Antibody variants against an Enterobacter agglomerans FimD/PapC domain

The target is the FimD/PapC C-terminal domain-containing protein of Enterobacter agglomerans.

Target sequence: MPTAGAIIPVKFKIRVGAKAIITLLQPDSTKVPFGSVVRISSDSGNEGIVDNDGKVYMSGLPPEGNLTVIGKTQSLKCPYHLIKNDEAHGLNFFTAKCK

Starting Fv, with heavy (HC) and light (LC) chains each numbered sequentially: VH: EVQLVESGGGLVQPKGSLKLSCAASGFTSSNDAGNWVRQAPGKGLEWVARIAGELENYATYYADSVKDRFTISRDDSQSMLYLQMNNLKTEDTAMYYCVRQPVIEGEGYTIEDGFYWGQGTLVTVSA VL: DIQMTQSTSSLSASLGDRVTISCRASQDVFQALNWYQQKPDGTVKVLIYYANRLQSGVPSRFSGSGSGTDYSLTISNLEQEDIATYFCQQVFREPLTFGGGTKLEIK

Here is the predicted structure of the unmutated complex.
Amino acid sequence: MPTAGAIIPVKFKIRVGAKAIITLLQPDSTKVPFGSVVRISSDSGNEGIVDNDGKVYMSGLPPEGNLTVIGKTQSLKCPYHLIKNDEAHGLNFFTAKCK
Amino acid sequence: EVQLVESGGGLVQPKGSLKLSCAASGFTSSNDAGNWVRQAPGKGLEWVARIAGELENYATYYADSVKDRFTISRDDSQSMLYLQMNNLKTEDTAMYYCVRQPVIEGEGYTIEDGFYWGQGTLVTVSA
Amino acid sequence: DIQMTQSTSSLSASLGDRVTISCRASQDVFQALNWYQQKPDGTVKVLIYYANRLQSGVPSRFSGSGSGTDYSLTISNLEQEDIATYFCQQVFREPLTFGGGTKLEIK
């Protein structure tokens, strides 16, 4: 059915934000375990997996917010704030400590 | 202005010990990483050790070639980085460089700039 | 461990030339790769950090590029002062390994 002049609402999941390699630390300052699933708290469909060095690749990061490390018994909340906004250079590198 | 100055190099016999120091200025964070890099005569660059900052509980990392013989440490109150070298071998003969990367603190820390190098200090291990 | 390979150990070029020095990692280093210049007197300076970020005070004729396992340093309009050995280093995961270096000579 042609709907010339009508706007059909389409819901897009557009991830606007920074790209980063993040080192995640547990509250005791040890690295978050290999294989842990990490979500951007404001965008639960945006996930990464922690490598064997506590690092995770994430894209679509807002300038500040929280990452959530999904645990079997409890989840960790990892606040962050991108202090140096180098989006012209692409990939950011930072360390965040979870609570 | 960032500046790194190494000291403590010299001539030492095999199985001896030596402690290198690196004085830093222009680093304001306890989370600035500290590294030692060495270059044997006529050879390439070799990473030796790294010490992380306060947020990472000053975790240390070593090249396999120096593990259990060398100890990296830091004193943030004096802006110093150290390398204690024990049980030295002739293959440890090299120019030793202090190398550090500044960070910006916030909710954690992030990279501020690239790596800064000192001028190096020479260690000669010879019988 | 991540091995870094600079397949060209020595390179000759003329003043004003554009040269490219290559560096390959044995696995993805996610652009956590630095380029250093070592002058003949042993002085080392960072030129490029994190693949493509120009260090403050370094001339814009130096540039870096690459991703994944393949990285390059490009020097445009070669000058006499560019006589040096150039090293790459991955800074993604310990041990923070260096490439073997590329010695640049001006003919």

All structures and binding effects here are computed predictions, not measurements.

1. The first mutant carries LC F92E in CDR-L3, and predicted affinity decreases from the starting design. The phenylalanine rests against target K55. Glutamate might pair with that lysine, but the model cannot place it reliably. Losing the ring and adding negative charge near target D51 and D53 may both hurt. We keep F92.

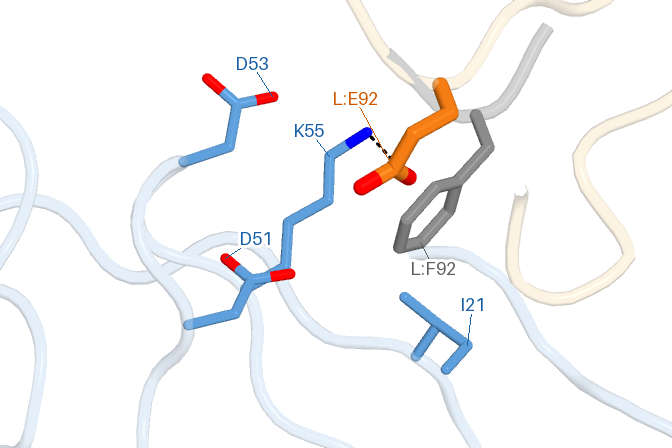
LC F92E near target D51, D53 and K55, with the old side chain gray, the new one orange and target residues blue. The close-ups each come from a single predicted structure, whose polar contacts are dashed; some don't hold up in repeat predictions, and the text doesn't count them.

2. HC L55I, in CDR-H2, gives a large predicted gain. Like leucine, isoleucine touches target L25 and K97 and makes a backbone hydrogen bond to target S29. The differences lie in CDR-H3: HC Y109 trades its hydrogen bonds with target T95 for packing against Y80, H81 and A96, while HC E107 leaves target Y80. Branching nearer the backbone may subtly reseat the antibody. This becomes the best design so far.

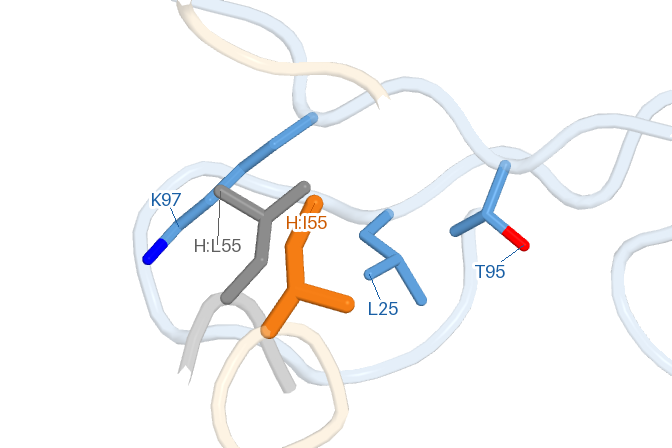
HC L55I beside target L25, T95 and K97.

3. Together, HC E56Q in CDR-H2 and HC D113R in CDR-H3 are expected to enhance affinity. Glutamine lies against target L25 just as glutamate did, and neither residue at 113 holds a steady contact in this comparison. Both changes remove negative charge, which may help, but the contacts do not explain the result. We carry both forward.

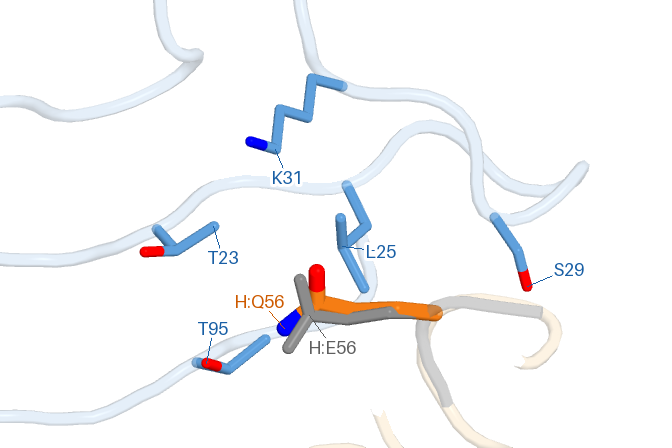
HC E56Q with target T23, L25, S29 and K31.

4. With HC P102I in CDR-H3 and LC F30W in CDR-L1, predicted affinity increases. HC 102 has no lasting target contact before or after. At LC 30, phenylalanine reaches only target I21, whereas tryptophan also covers I7 and Y57. LC R53 picks up packing on target H89, and LC R93 a hydrogen bond to target N52. The larger ring plausibly fills a hydrophobic patch, though replacing proline could also matter by reshaping CDR-H3. Both changes join the best design so far.

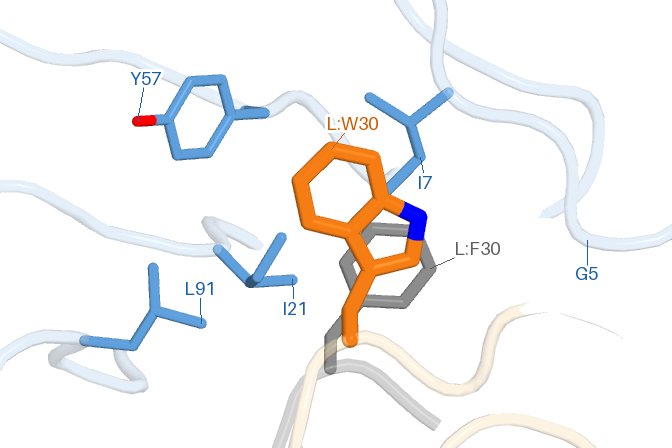
LC F30W among target I7, I21 and Y57.

5. Combining HC Q56F with LC V91F, in CDR-L3, brings a large predicted loss. The ring at HC 56 extends the contact with target L25 to T23 and T95, while LC 91 stays without a steady contact. Despite some new contacts elsewhere, HC E112 loses its hold on target F94 and a hydrogen bond to T95. Either bulky ring could be disturbing CDR-H3, and we keep neither.

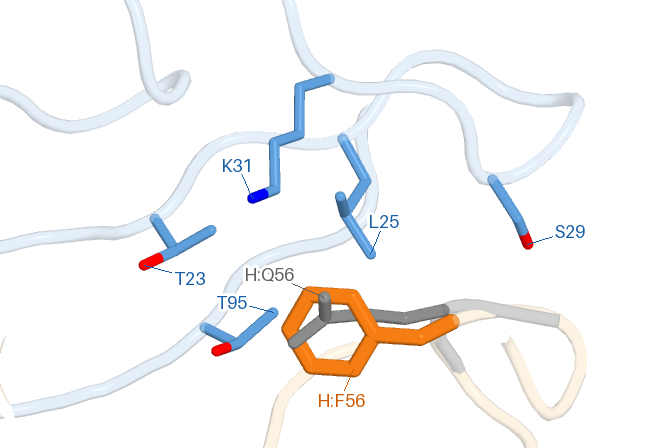
HC Q56F near target T23, L25 and T95.

6. The pair HC Y109F, in CDR-H3, and LC A32L, in CDR-L1, is predicted to diminish binding sharply. HC 109 still meets target Y80, H81 and A96 without its hydroxyl, and LC 32 still meets target F93. LC R53 now touches F93 too, but HC E112 loses its packing and hydrogen bond with target F94. Leucine may crowd the site, although the missing hydroxyl could equally be responsible. Both changes are dropped.

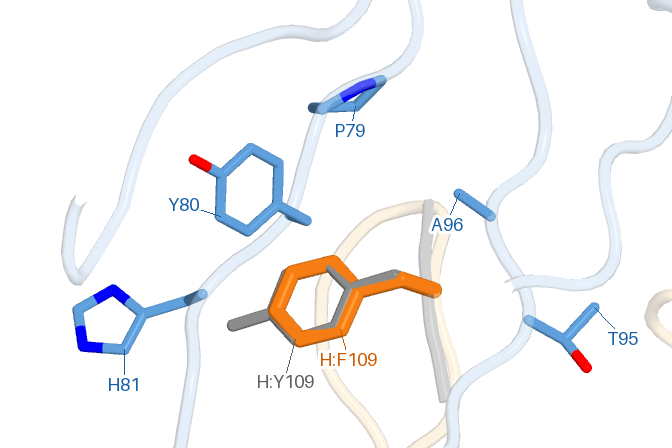
HC Y109F against target Y80, H81 and A96.

7. HC E112R, in CDR-H3, makes the antibody far less likely to bind, by the model. Glutamate packs against target F93 and F94 and hydrogen bonds to the backbone of F94 and T95 and to the T95 side chain. Arginine retains only the packing and backbone pairing with F93, and LC R93 loses its bond to target N52. This stretch of strand seems to need a hydrogen-bond acceptor, and arginine is a donor. E112 stays.

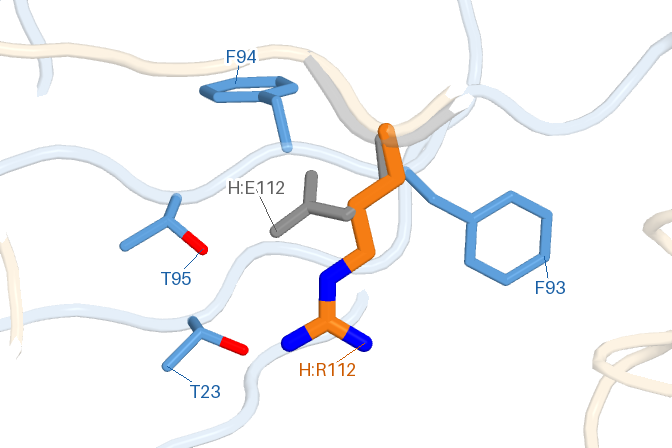
HC E112R alongside target F93, F94 and T95.

8. LC R93K, in CDR-L3, leaves predicted affinity about the same. Lysine preserves the hydrogen bond to target N52 and the packing on D53, giving up only the contact with target G5. Arginine's particular head group appears dispensable, but with nothing gained we retain it.

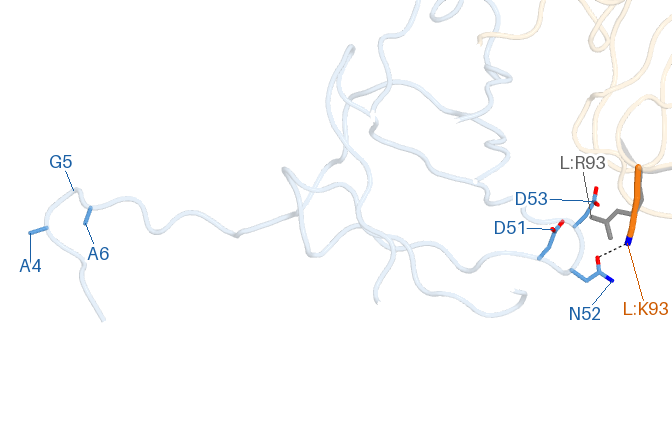
LC R93K near target G5, N52 and D53.

9. LC D28E in CDR-L1, together with LC R93N, produces no clear predicted gain or loss. Neither acid at 28 settles against the target. Asparagine replaces arginine's contacts with target G5, N52 and D53 with a hydrogen bond to D53. A neutral polar residue may therefore suffice at 93, at least alongside E28. The best design so far stands.

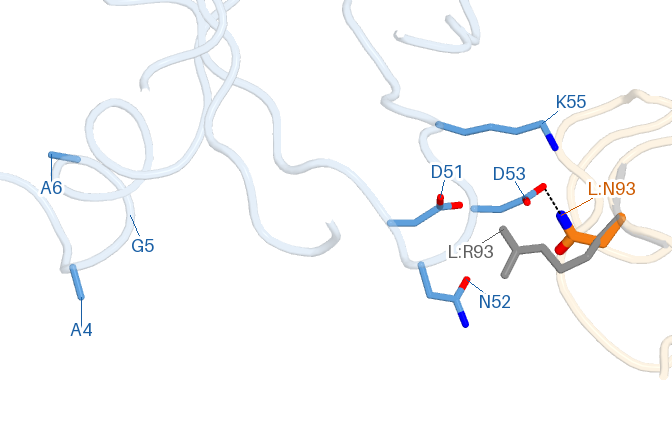
LC R93N with target G5, N52 and D53.

10. LC Y50R, in CDR-L2, is expected to reduce affinity. Both side chains contact target F93, but a flexible, charged arginine is probably a poorer partner for that ring than tyrosine. Elsewhere, HC Y109 gains a hydrogen bond to the target H81 backbone and LC W30 reaches target L91, yet HC E112 loses contacts with target F94 and T95. We keep the tyrosine.

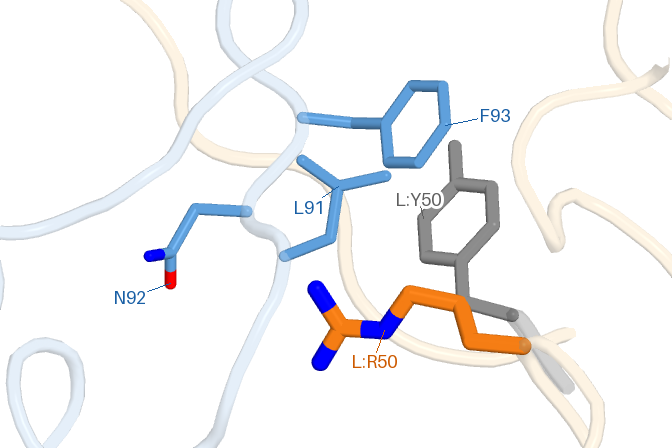
LC Y50R beside target L91, N92 and F93.

11. For HC I104Y in CDR-H3 plus LC R93Y, predicted affinity decreases steeply. Isoleucine normally leans on target I83, and arginine on the loops bearing target G5, N52 and D53. Neither tyrosine can be positioned with confidence. One or both rings may be too bulky, but we cannot tell which, and neither is adopted.

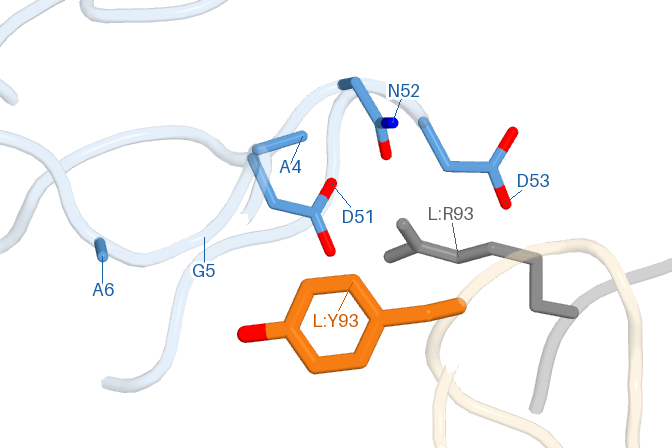
LC R93Y near target G5, N52 and D53.

12. HC E112F and HC R113W, neighbors in CDR-H3, give a large predicted loss. In the best design so far, E112 bonds along target F93 to T95, and R113 now lies against target I83 and forms a salt bridge with D86. The mutant's placement is uncertain. Aromatic side chains cannot reproduce those charged groups, which may explain the result. We discard the pair.

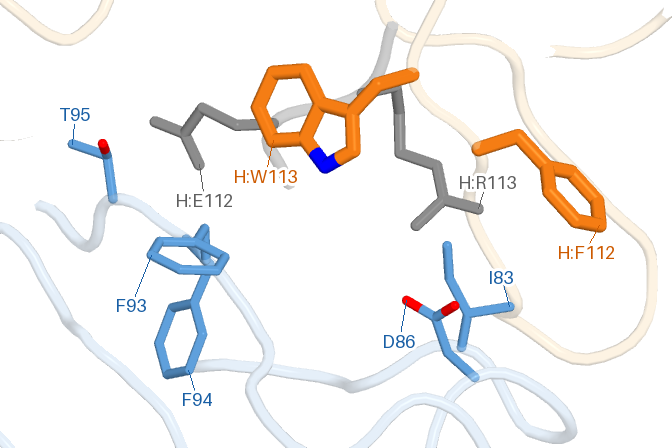
HC E112F and R113W, laid onto the earlier design's pose, with target I83, D86, F93, F94 and T95.

13. HC I111S with HC E112R, again in CDR-H3, is expected to reduce affinity greatly. I111 nestles against target L82, I83 and F94, a hydrophobic cluster that a small, polar serine should cover poorly. No dependable binding geometry emerges. Since E112R already gives a large predicted loss alone, serine's own cost is unknown. Neither change is kept.

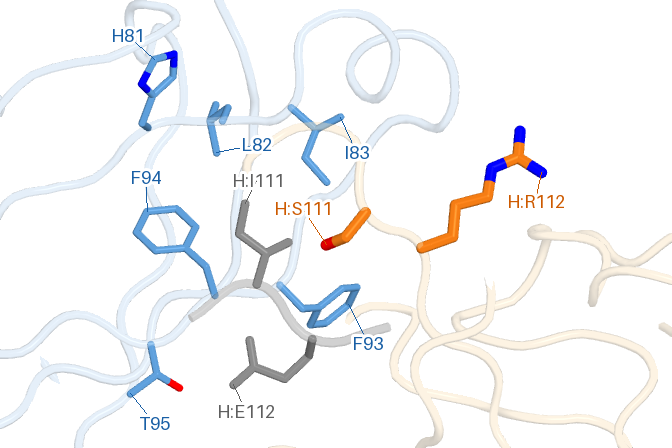
HC I111S and E112R, overlaid on the earlier design's pose, near target L82, I83, F94 and T95.

14. HC I111L is predicted to leave binding essentially unchanged. Leucine covers the same target L82, I83 and F94, suggesting that either branched hydrocarbon fits. HC E112's hydrogen bond to the target F94 backbone and LC R53's salt bridge with target D86 disappear without evident cost, so not every lost contact matters. We stay with isoleucine.

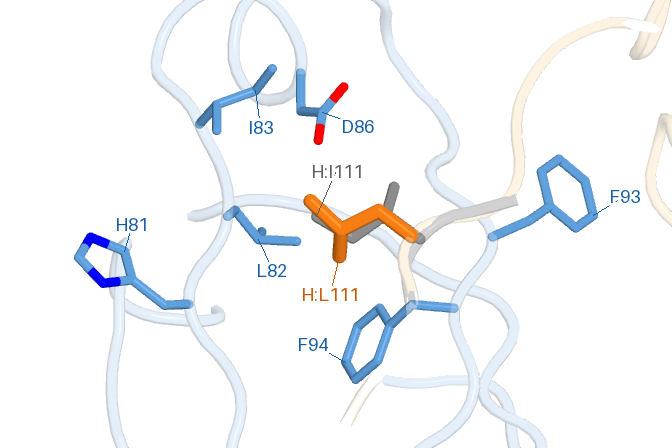
HC I111L against target L82, I83 and F94.

15. With HC I55T in CDR-H2 and LC R53Y in CDR-L2, the model makes binding much less likely. I55 packs against target L25, T95 and K97. R53 pairs with target D86, rests on H89 and hydrogen bonds to the L91 backbone. The model finds no trustworthy arrangement for the replacements. Threonine offers less hydrophobic surface and tyrosine lacks the charge, so either could be responsible. Both are set aside.

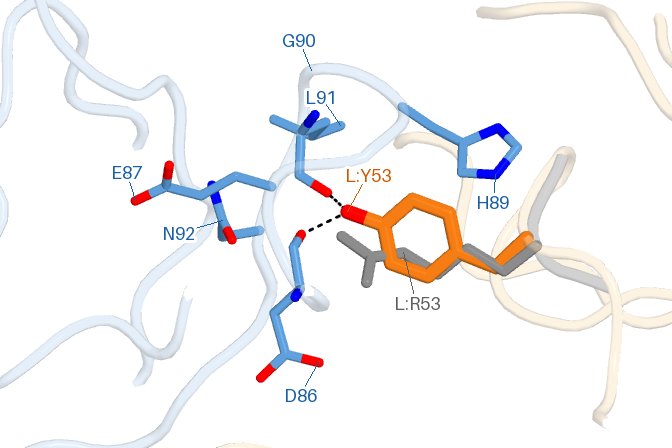
LC R53Y near target D86, H89 and L91.

The best design overall is mutant 4, carrying HC L55I, E56Q, P102I and D113R with LC F30W, for a large predicted gain over the start and a confidently modelled interface.

Final sequence: VH: EVQLVESGGGLVQPKGSLKLSCAASGFTSSNDAGNWVRQAPGKGLEWVARIAGEIQNYATYYADSVKDRFTISRDDSQSMLYLQMNNLKTEDTAMYYCVRQIVIEGEGYTIERGFYWGQGTLVTVSA VL: DIQMTQSTSSLSASLGDRVTISCRASQDVWQALNWYQQKPDGTVKVLIYYANRLQSGVPSRFSGSGSGTDYSLTISNLEQEDIATYFCQQVFREPLTFGGGTKLEIK

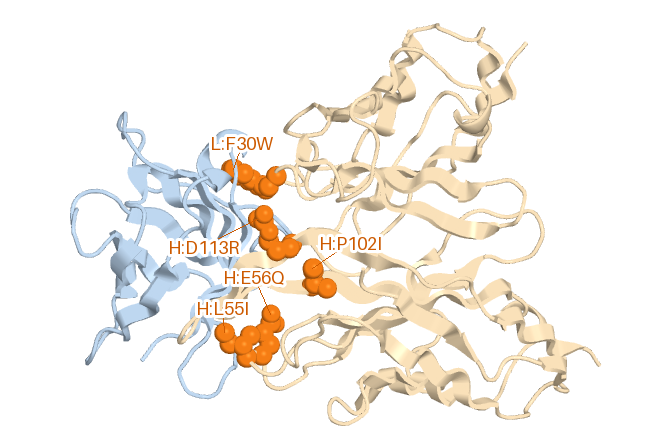
The final complex, with the target pale blue, the antibody pale orange and side chains that differ from the start as orange spheres.

What does this target want? The predictions favor CDR-H3 running along the target strand from F93 to K97, with glutamate at HC 112 to accept hydrogen bonds and isoleucine or leucine at HC 111 against target L82, I83 and F94. They favor isoleucine over leucine at HC 55, by target L25, and aromatic rings at LC 50 and 92, against target F93 and K55 respectively. Tryptophan at LC 30, glutamine at HC 56, isoleucine at HC 102 and arginine at HC 113 are favored too, though only as parts of paired changes. Arginines at HC 113 and LC 53 complement target D86, while LC 93 seems to tolerate several polar side chains.

The predictions argue against arginine at HC 112 or LC 50 and glutamate at LC 92. They also suggest caution with added bulk, especially where HC E112 loses its grip on target F94 and T95.